Nanobody variants against a secreted protein from Pseudomonadota

How does a binder grip a surface where charged groups, greasy side chains and exposed backbone lie side by side? Covering nonpolar atoms is favorable, but a polar group stripped of water needs a new partner. A site made of strands and loops on a secreted protein from Pseudomonadota poses this problem. Nothing here is measured: all structures and effects on binding are a model's predictions.

The target, possibly one domain of the protein: MRRLLPLAFLPAAAFADDAVIEGATAARTGGTWTFEVTLSHGDTGWDDYADGWRIVTGDGIELGTRVLLHPHVDEQPFTRSLSGVTIPDGLATVYVEARTTREGWGEARHPVALK

The starting nanobody: AVQLQASGGGFVQPGGSLRLSCAASGFTFINSVTGWFRQAPGKEREFVSAIYLLDGSSYYADSVKGRFTISRDNSKNTVYLQMNSLRAEDTATYYCARVRPGIYGNYSGESSYDVWGQGTQVTVSS

Predicted complex (target, then binder):
């Protein structure tokens, strides 16, 4: 009589995922910068959607923030822009961080080279 | 501090139109959201519409979609609500409110809004 050891079923960890920054560009417009950021996230509705992104320095100083007004359940990935961002002289790189309603700010930082 | 003044209410027959205004005074941030809410007597305040002042993107409650239009004129620090095809159930006090920059969340919920204007009465008479 073969006794098979029961496979231990660990429940799959149910965790909300962070929004993914698919790409970002920066362009200087006059004395300020314009960013275009493309995100993807499995938006399901008001309880779990990408609700913003921001531009930060390497030290975590926020330079500008873009509100995402409502869920994009079907429009994925999507691109939004932020103009008029003031960046201190001498920075070569800044970073994009994204947030969702469920997770808050994600840990990933997407580097953006300033030309 | 930001102060909000809602205006443009009045009496109108069913099928008529009104345009509400929400004028802001003081320093305002275009990276913010303005919303309209309404409250009929004996009912809870309900969401009507919201607009992101930076790009003019907007969102509507299902009950007003297709009849109401939210817009803004940032040069006048004013948000508008054009209300067309008015019905008796649109009778309410209408409030405008602003979301402070850096506040995120469900903009159809009144808890996201921290600056509220005085209401303006809209009465749709039968």
């Amino acid at each position: 009589m073969r006794r098979l050891l029961p496979l231990a079923f660990l429940p799959a960890a149910a965790f909300a995922d962070d929004a993914v920054i698919e790409g970002a560009t920066a362009a200087r417009t006059g004395g300020t910068w314009t960013f275009e950021v493309t995100l993807s996230h499995g938006d399901t509705g008001w309880d779990d959607y990408a609700d913003g992104w921001r531009i930060v320095t390497g030290d975590g100083i926020e330079l500008g923030t873009r509100v995402l007004l409502h869920p994009h359940v079907d429009e994925q990935p999507f691109t939004r822009s932020l103009s008029g961002v003031t960046i201190p002289d001498g920075l070569a790189t800044v970073y994009v961080e994204a947030r969702t309603t469920r997770e808050g700010w994600g840990e990933a930082r997407h580097p953006v080279a300033l030309k | 501090a930001v102060q909000l003044q809602a205006s443009g209410g009045g009496f109108v027959q069913p099928g008529g139109s009104l345009r509400l205004s929400c004028a802001a005074s003081g320093f305002t941030f275009i990276n913010s959201v303005t919303g309209w809410f309404r409250q009929a007597p004996g009912k809870e305040r309900e969401f009507v519409s919201a607009i992101y002042l930076l790009d003019g993107s907007s969102y509507y409650a299902d009950s007003v979609k297709g009849r109401f239009t939210i817009s803004r004129d940032n040069s006048k620090n004013t948000v508008y609500l054009q209300m067309n095809s008015l019905r008796a159930e649109d009778t309410a006090t209408y409030y405008c409110a602003r979301v402070r920059p850096g506040i995120y969340g469900n903009y159809s919920g009144e808890s996201s809004y921290d600056v509220w204007g005085q209401g303006t009465q809209v009465t749709v008479s039968s």

Numbering runs sequentially along each chain, without an antibody scheme. Target residues are always marked as such, and all others belong to the binder. Each round is built on the running best and compared with it.

Does Tyr52Glu + Ser58His make the binder stickier to the target? No, it is predicted to be less sticky. In CDR2, Tyr52 lies against target Arg66 and Val67 and hydrogen-bonds to that valine's backbone, while Ser58 grazes target Leu69 and His70. The variant cannot be placed reliably, and neither replacement can be blamed alone.

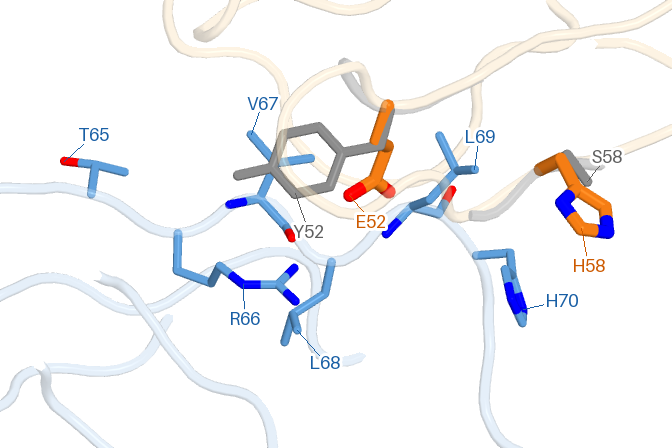
Tyr52Glu + Ser58His on the earlier pose near target Arg66, Val67 and His70, with old side chains gray, new ones orange and target residues blue. These views use one predicted model apiece and draw its polar contacts as dashes; only those that persist from model to model count as bonds in the text.

Would you keep Tyr52Arg + Gly105Asn or drop it? Drop it; predicted binding suffers. Arginine puts a positive charge where the ring meets target Arg66, and asparagine may constrain the CDR3 backbone where Gly105 hydrogen-bonds to target Tyr49. Without a dependable structure, both explanations are conjecture.

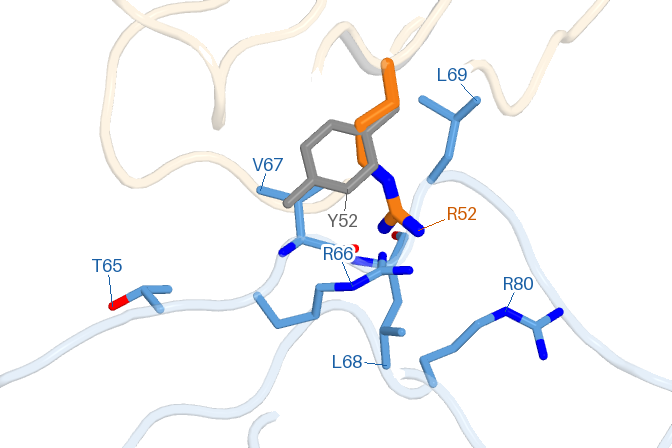
Tyr52Arg on the earlier pose, beside target Arg66 and Val67.

Which way does Tyr52Phe + Tyr104Asp move binding? Downward, in the model. Position 52 loses its hydroxyl, and CDR3 loses a ring resting on target Asp51, Thr65, Arg99 and Trp105. Repulsion from target Asp51 may contribute, but the new contacts are uncertain.

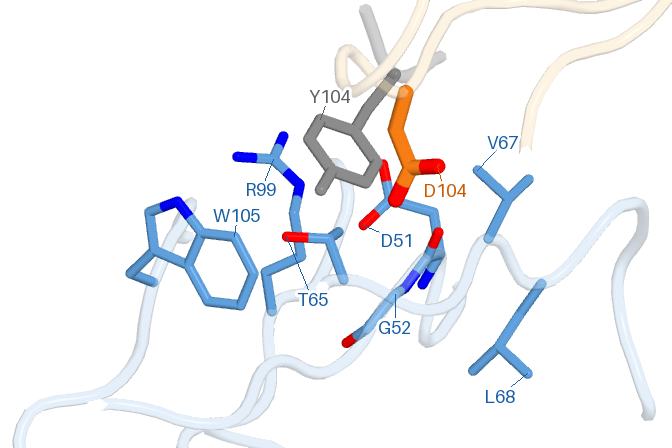
Tyr104Asp on the earlier pose, among target Asp51, Arg99 and Trp105.

Tyr52Leu: keep or toss? Toss; computed binding worsens, and no trustworthy arrangement emerges. Leucine is hydrophobic, but its side chain cannot hydrogen-bond to the backbone of target Val67. This lone replacement suggests that the starting interface depends on tyrosine's ring, its hydroxyl or both.

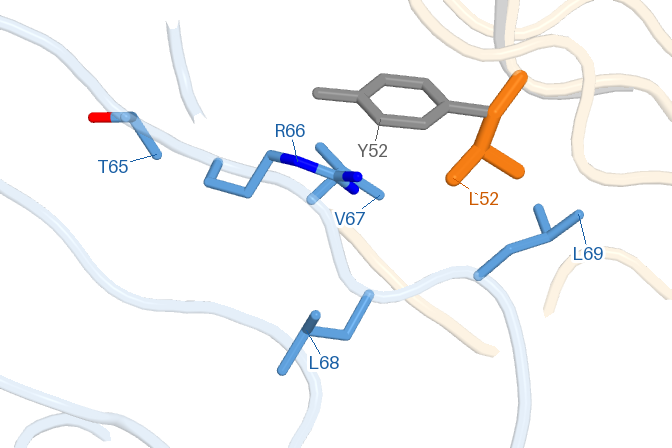
Tyr52Leu on the earlier pose, near target Arg66 and Val67.

Does Tyr104Phe make the binder stickier? Yes, it is predicted to be stickier, and it becomes the running best. The ring retains its contacts with target Asp51, Thr65, Arg99 and Trp105 and adds target Gly52 and Val67. Shedding the hydroxyl probably lets it settle in without burying a polar group.

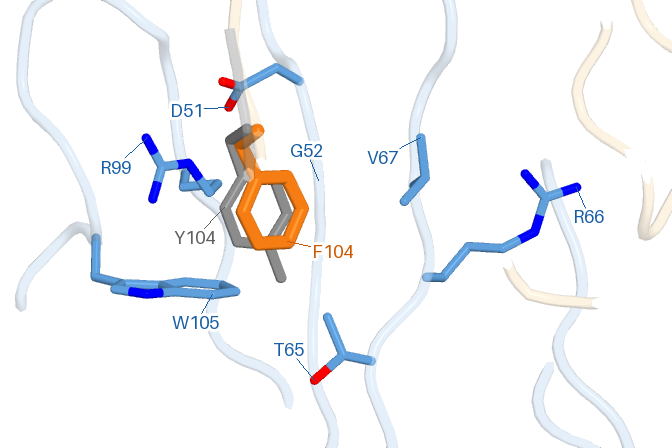
Tyr104Phe among target Asp51, Gly52, Val67 and Trp105.

Would you keep Tyr59Thr + Phe104Tyr or drop it? Drop it; predicted binding suffers greatly, and the binder's position becomes uncertain. The hydroxyl returns at 104, while CDR2 loses the ring covering target Trp46 and His70. Only Thr59 separates this variant from the start, which has a defined interface, so that ring probably matters.

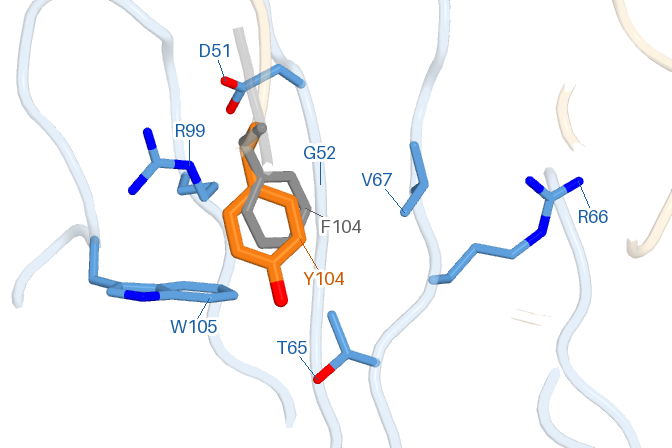
Phe104Tyr beside target Asp51, Thr65, Arg99 and Trp105.

In which direction does Ile51Asn + Tyr107Met shift binding? Neither; the prediction is about the same. Position 51 only brushes target Leu69 before and after, and in CDR3 methionine takes over tyrosine's contacts with target Val67 and Leu69, suggesting that a ring is optional there. Elsewhere, Asn31 changes backbone partners and Tyr52 loses its hydrogen bond. Neither replacement is carried forward.

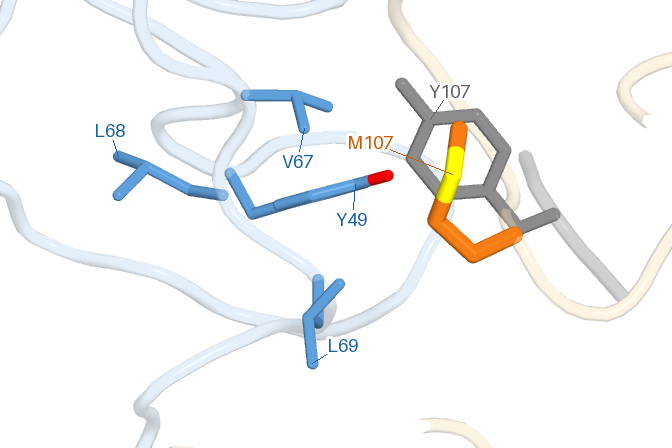
Tyr107Met against target Val67 and Leu69.

Ser57Asp + Val99Pro: keep or toss? Keep; modelled binding improves greatly, and both join the running best. Where Ser57 in CDR2 skims target Leu69, aspartate forms a salt bridge with target Arg80 and a hydrogen bond with target His70. Position 99 in CDR3 has no lasting contact either way, so the charge pair is the likelier cause, although proline may stiffen the loop.

Ala50 also meets target Leu69, and Asn31 in CDR1 moves its hydrogen bond from the backbone of target Thr65 to that of target Ser83. Tyr52 gives up its bond to target Val67.

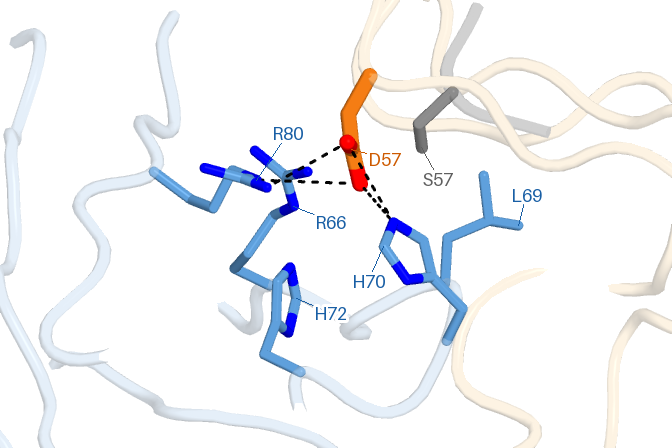
Ser57Asp with target His70 and Arg80.

Does Tyr52Trp + Asp55Ser make the binder stickier? No, less sticky, by the model's estimate. Tryptophan covers target Arg66 and Val67 as tyrosine does, but Ser55 hardly reaches target Arg66, with which Asp55 forms a salt bridge. Asp57 picks up that arginine, apparently without making up the loss, and Asn31 parts from target Leu82 and Ser83.

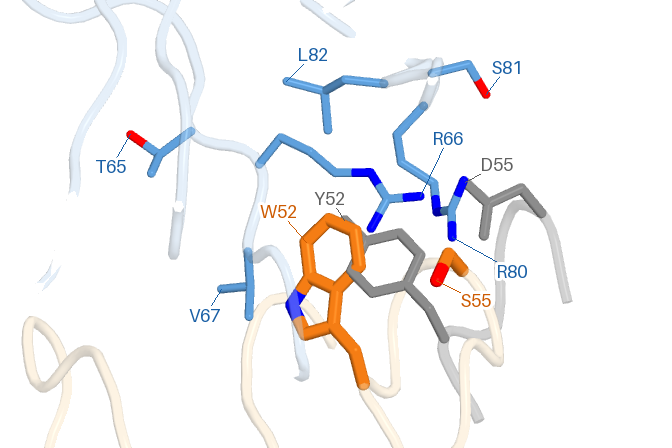
Tyr52Trp + Asp55Ser near target Arg66 and Val67.

Would you keep Asp55Gly + Ser108Lys or drop it? Drop it; binding is expected to suffer. Lys108 in CDR3 leans on target Trp46 just as serine does, whereas Gly55 forfeits the salt bridge to target Arg66. Again Asp57 steps in and Asn31 loses contacts. Shortening residue 55 is the shared suspect, though it is not tested alone.

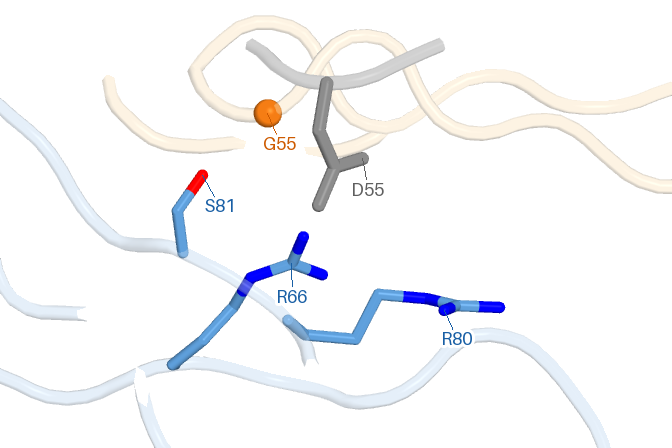
Asp55Gly near target Arg66, Arg80 and Ser81.

Which way does binding go with Leu54Gly + Ser58Thr? Upward, in the prediction, and both CDR2 replacements enter the running best. Gly54 surrenders leucine's contacts with target Ser81, Leu82 and Ser83, while position 58 goes from a glancing touch to a backbone hydrogen bond with target His70. Glycine may let the loop sit more comfortably, but the two effects cannot be separated.

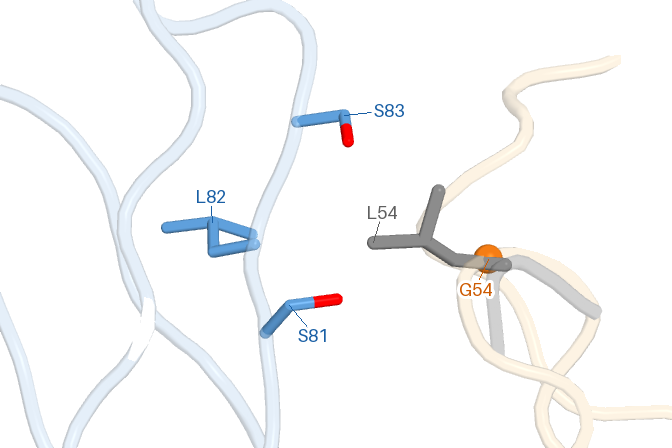
Leu54Gly beside target Ser81, Leu82 and Ser83.

Asp57Gln: keep or toss? Toss; predicted binding worsens. Glutamine still touches target Arg80, but offers a neutral hydrogen bond in place of the salt bridge, and positions 57 and 58 both lose their bonds to target His70. Aspartate's charge, and perhaps its shorter reach, seems to suit this spot.

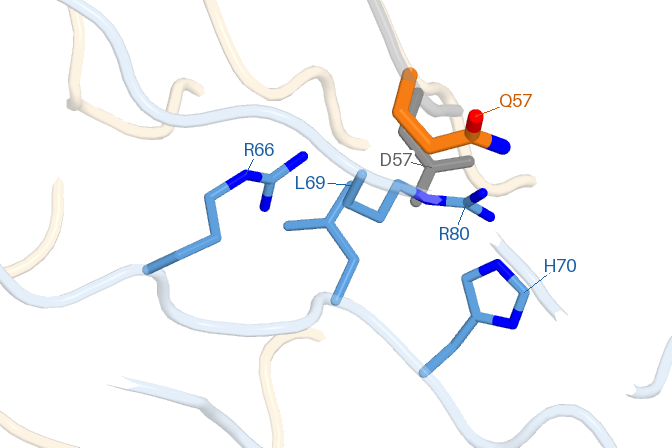
Asp57Gln with target His70 and Arg80.

Does Asp57Asn + Tyr59Phe make the binder stickier? No, it is computed to be less sticky. Asparagine hydrogen-bonds to target Arg80, but the salt bridge and the bonds to target His70 disappear. Since it matches aspartate in size, this points to charge. Phe59 may share the blame, as it holds target Trp46 and His70 but loses target Leu69.

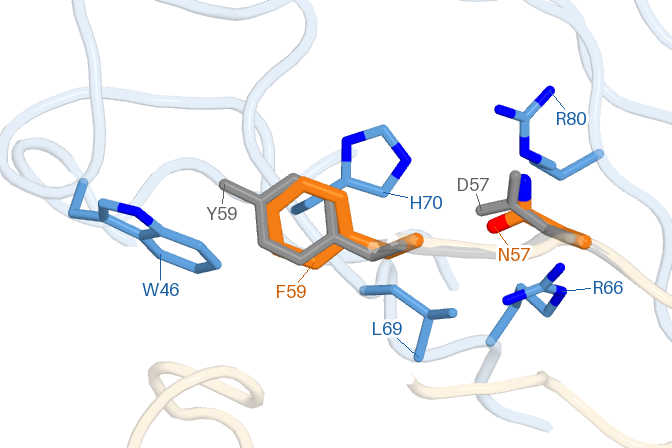
Asp57Asn + Tyr59Phe near target Trp46, His70 and Arg80.

Would you keep Asp55Gln + Tyr107Ile or drop it? Either way; predicted binding hardly shifts, and the running best stands. Gln55 trades the salt bridge for hydrogen bonds to target Arg66 and Ser81, while Asp57 pairs with that arginine and loses its bond to target His70. Ile107 retains target Leu69 but not target Val67. A neutral residue may thus serve at 55 if it reaches its polar partners.

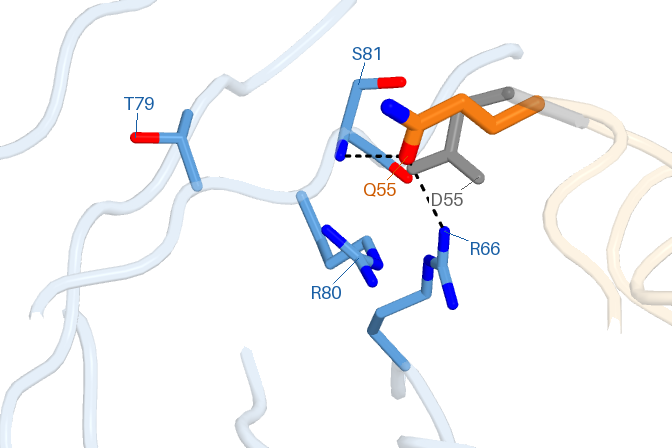
Asp55Gln among target Arg66, Arg80 and Ser81.

In which direction does Thr34Leu + Asn106Pro move binding? The model shows no real change, so neither is adopted. Position 34 in CDR1 stays out of regular contact, and Pro106 rests on target Trp46 as asparagine does. Gly105 loses its bond to target Tyr49 while Tyr52 regains contact with target Val67, which may balance out.

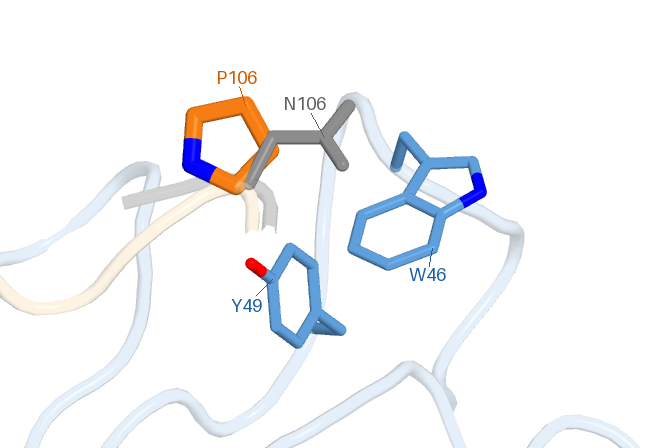
Asn106Pro beside target Trp46 and Tyr49.

Tyr52Asp + Ser108Glu: keep or toss? Either; computed binding is essentially unaffected, and the running best stays. Tyr52 by now lies against only target Arg66, and aspartate substitutes a salt bridge to it. Position 108 remains on target Trp46. The contrast with the early losses at 52 suggests that this interface relies less on the tyrosine than the starting one does.

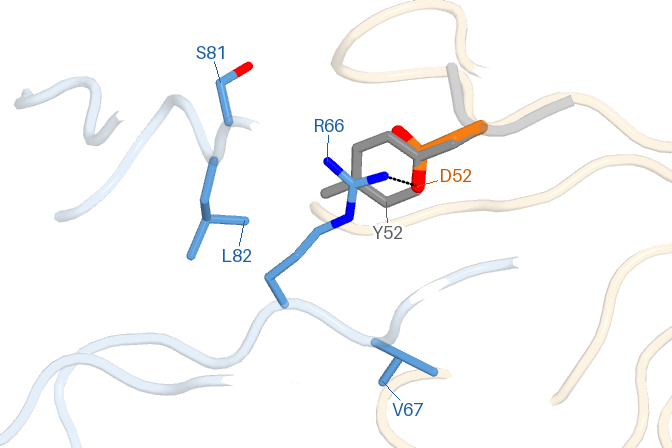
Tyr52Asp near target Arg66 and Val67.

The best design overall carries Leu54Gly + Ser57Asp + Ser58Thr + Val99Pro + Tyr104Phe. It is predicted to bind far better than the start, with a confidently modelled interface.

Its sequence: AVQLQASGGGFVQPGGSLRLSCAASGFTFINSVTGWFRQAPGKEREFVSAIYLGDGDTYYADSVKGRFTISRDNSKNTVYLQMNSLRAEDTATYYCARPRPGIFGNYSGESSYDVWGQGTQVTVSS

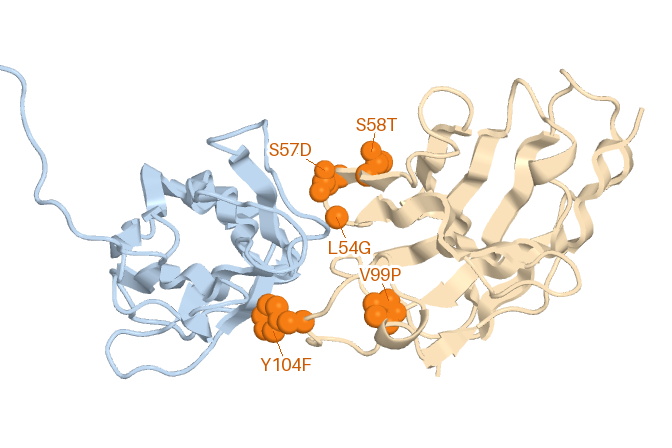
The final complex, with the target pale blue, the binder pale orange and side chains that differ from the start as orange spheres.

What does this target want from a binder? The predictions favor a CDR2 that answers its arginines: aspartate at 57 for target Arg80 and His70, and aspartate or perhaps glutamine at 55 for target Arg66. They favor Tyr59 across target Trp46, Leu69 and His70, phenylalanine over tyrosine at 104, and Gly54 together with Thr58. Val33, Ala50 and a large hydrophobic side chain at 107 cover target Leu69.

The predictions disfavor a neutral amide at 57 and, from paired replacements, very small residues at 55 or loss of the ring at 59 or 104. Tyrosine is the safest choice at 52, where aspartate is tolerated in a variant that already has the other favored residues.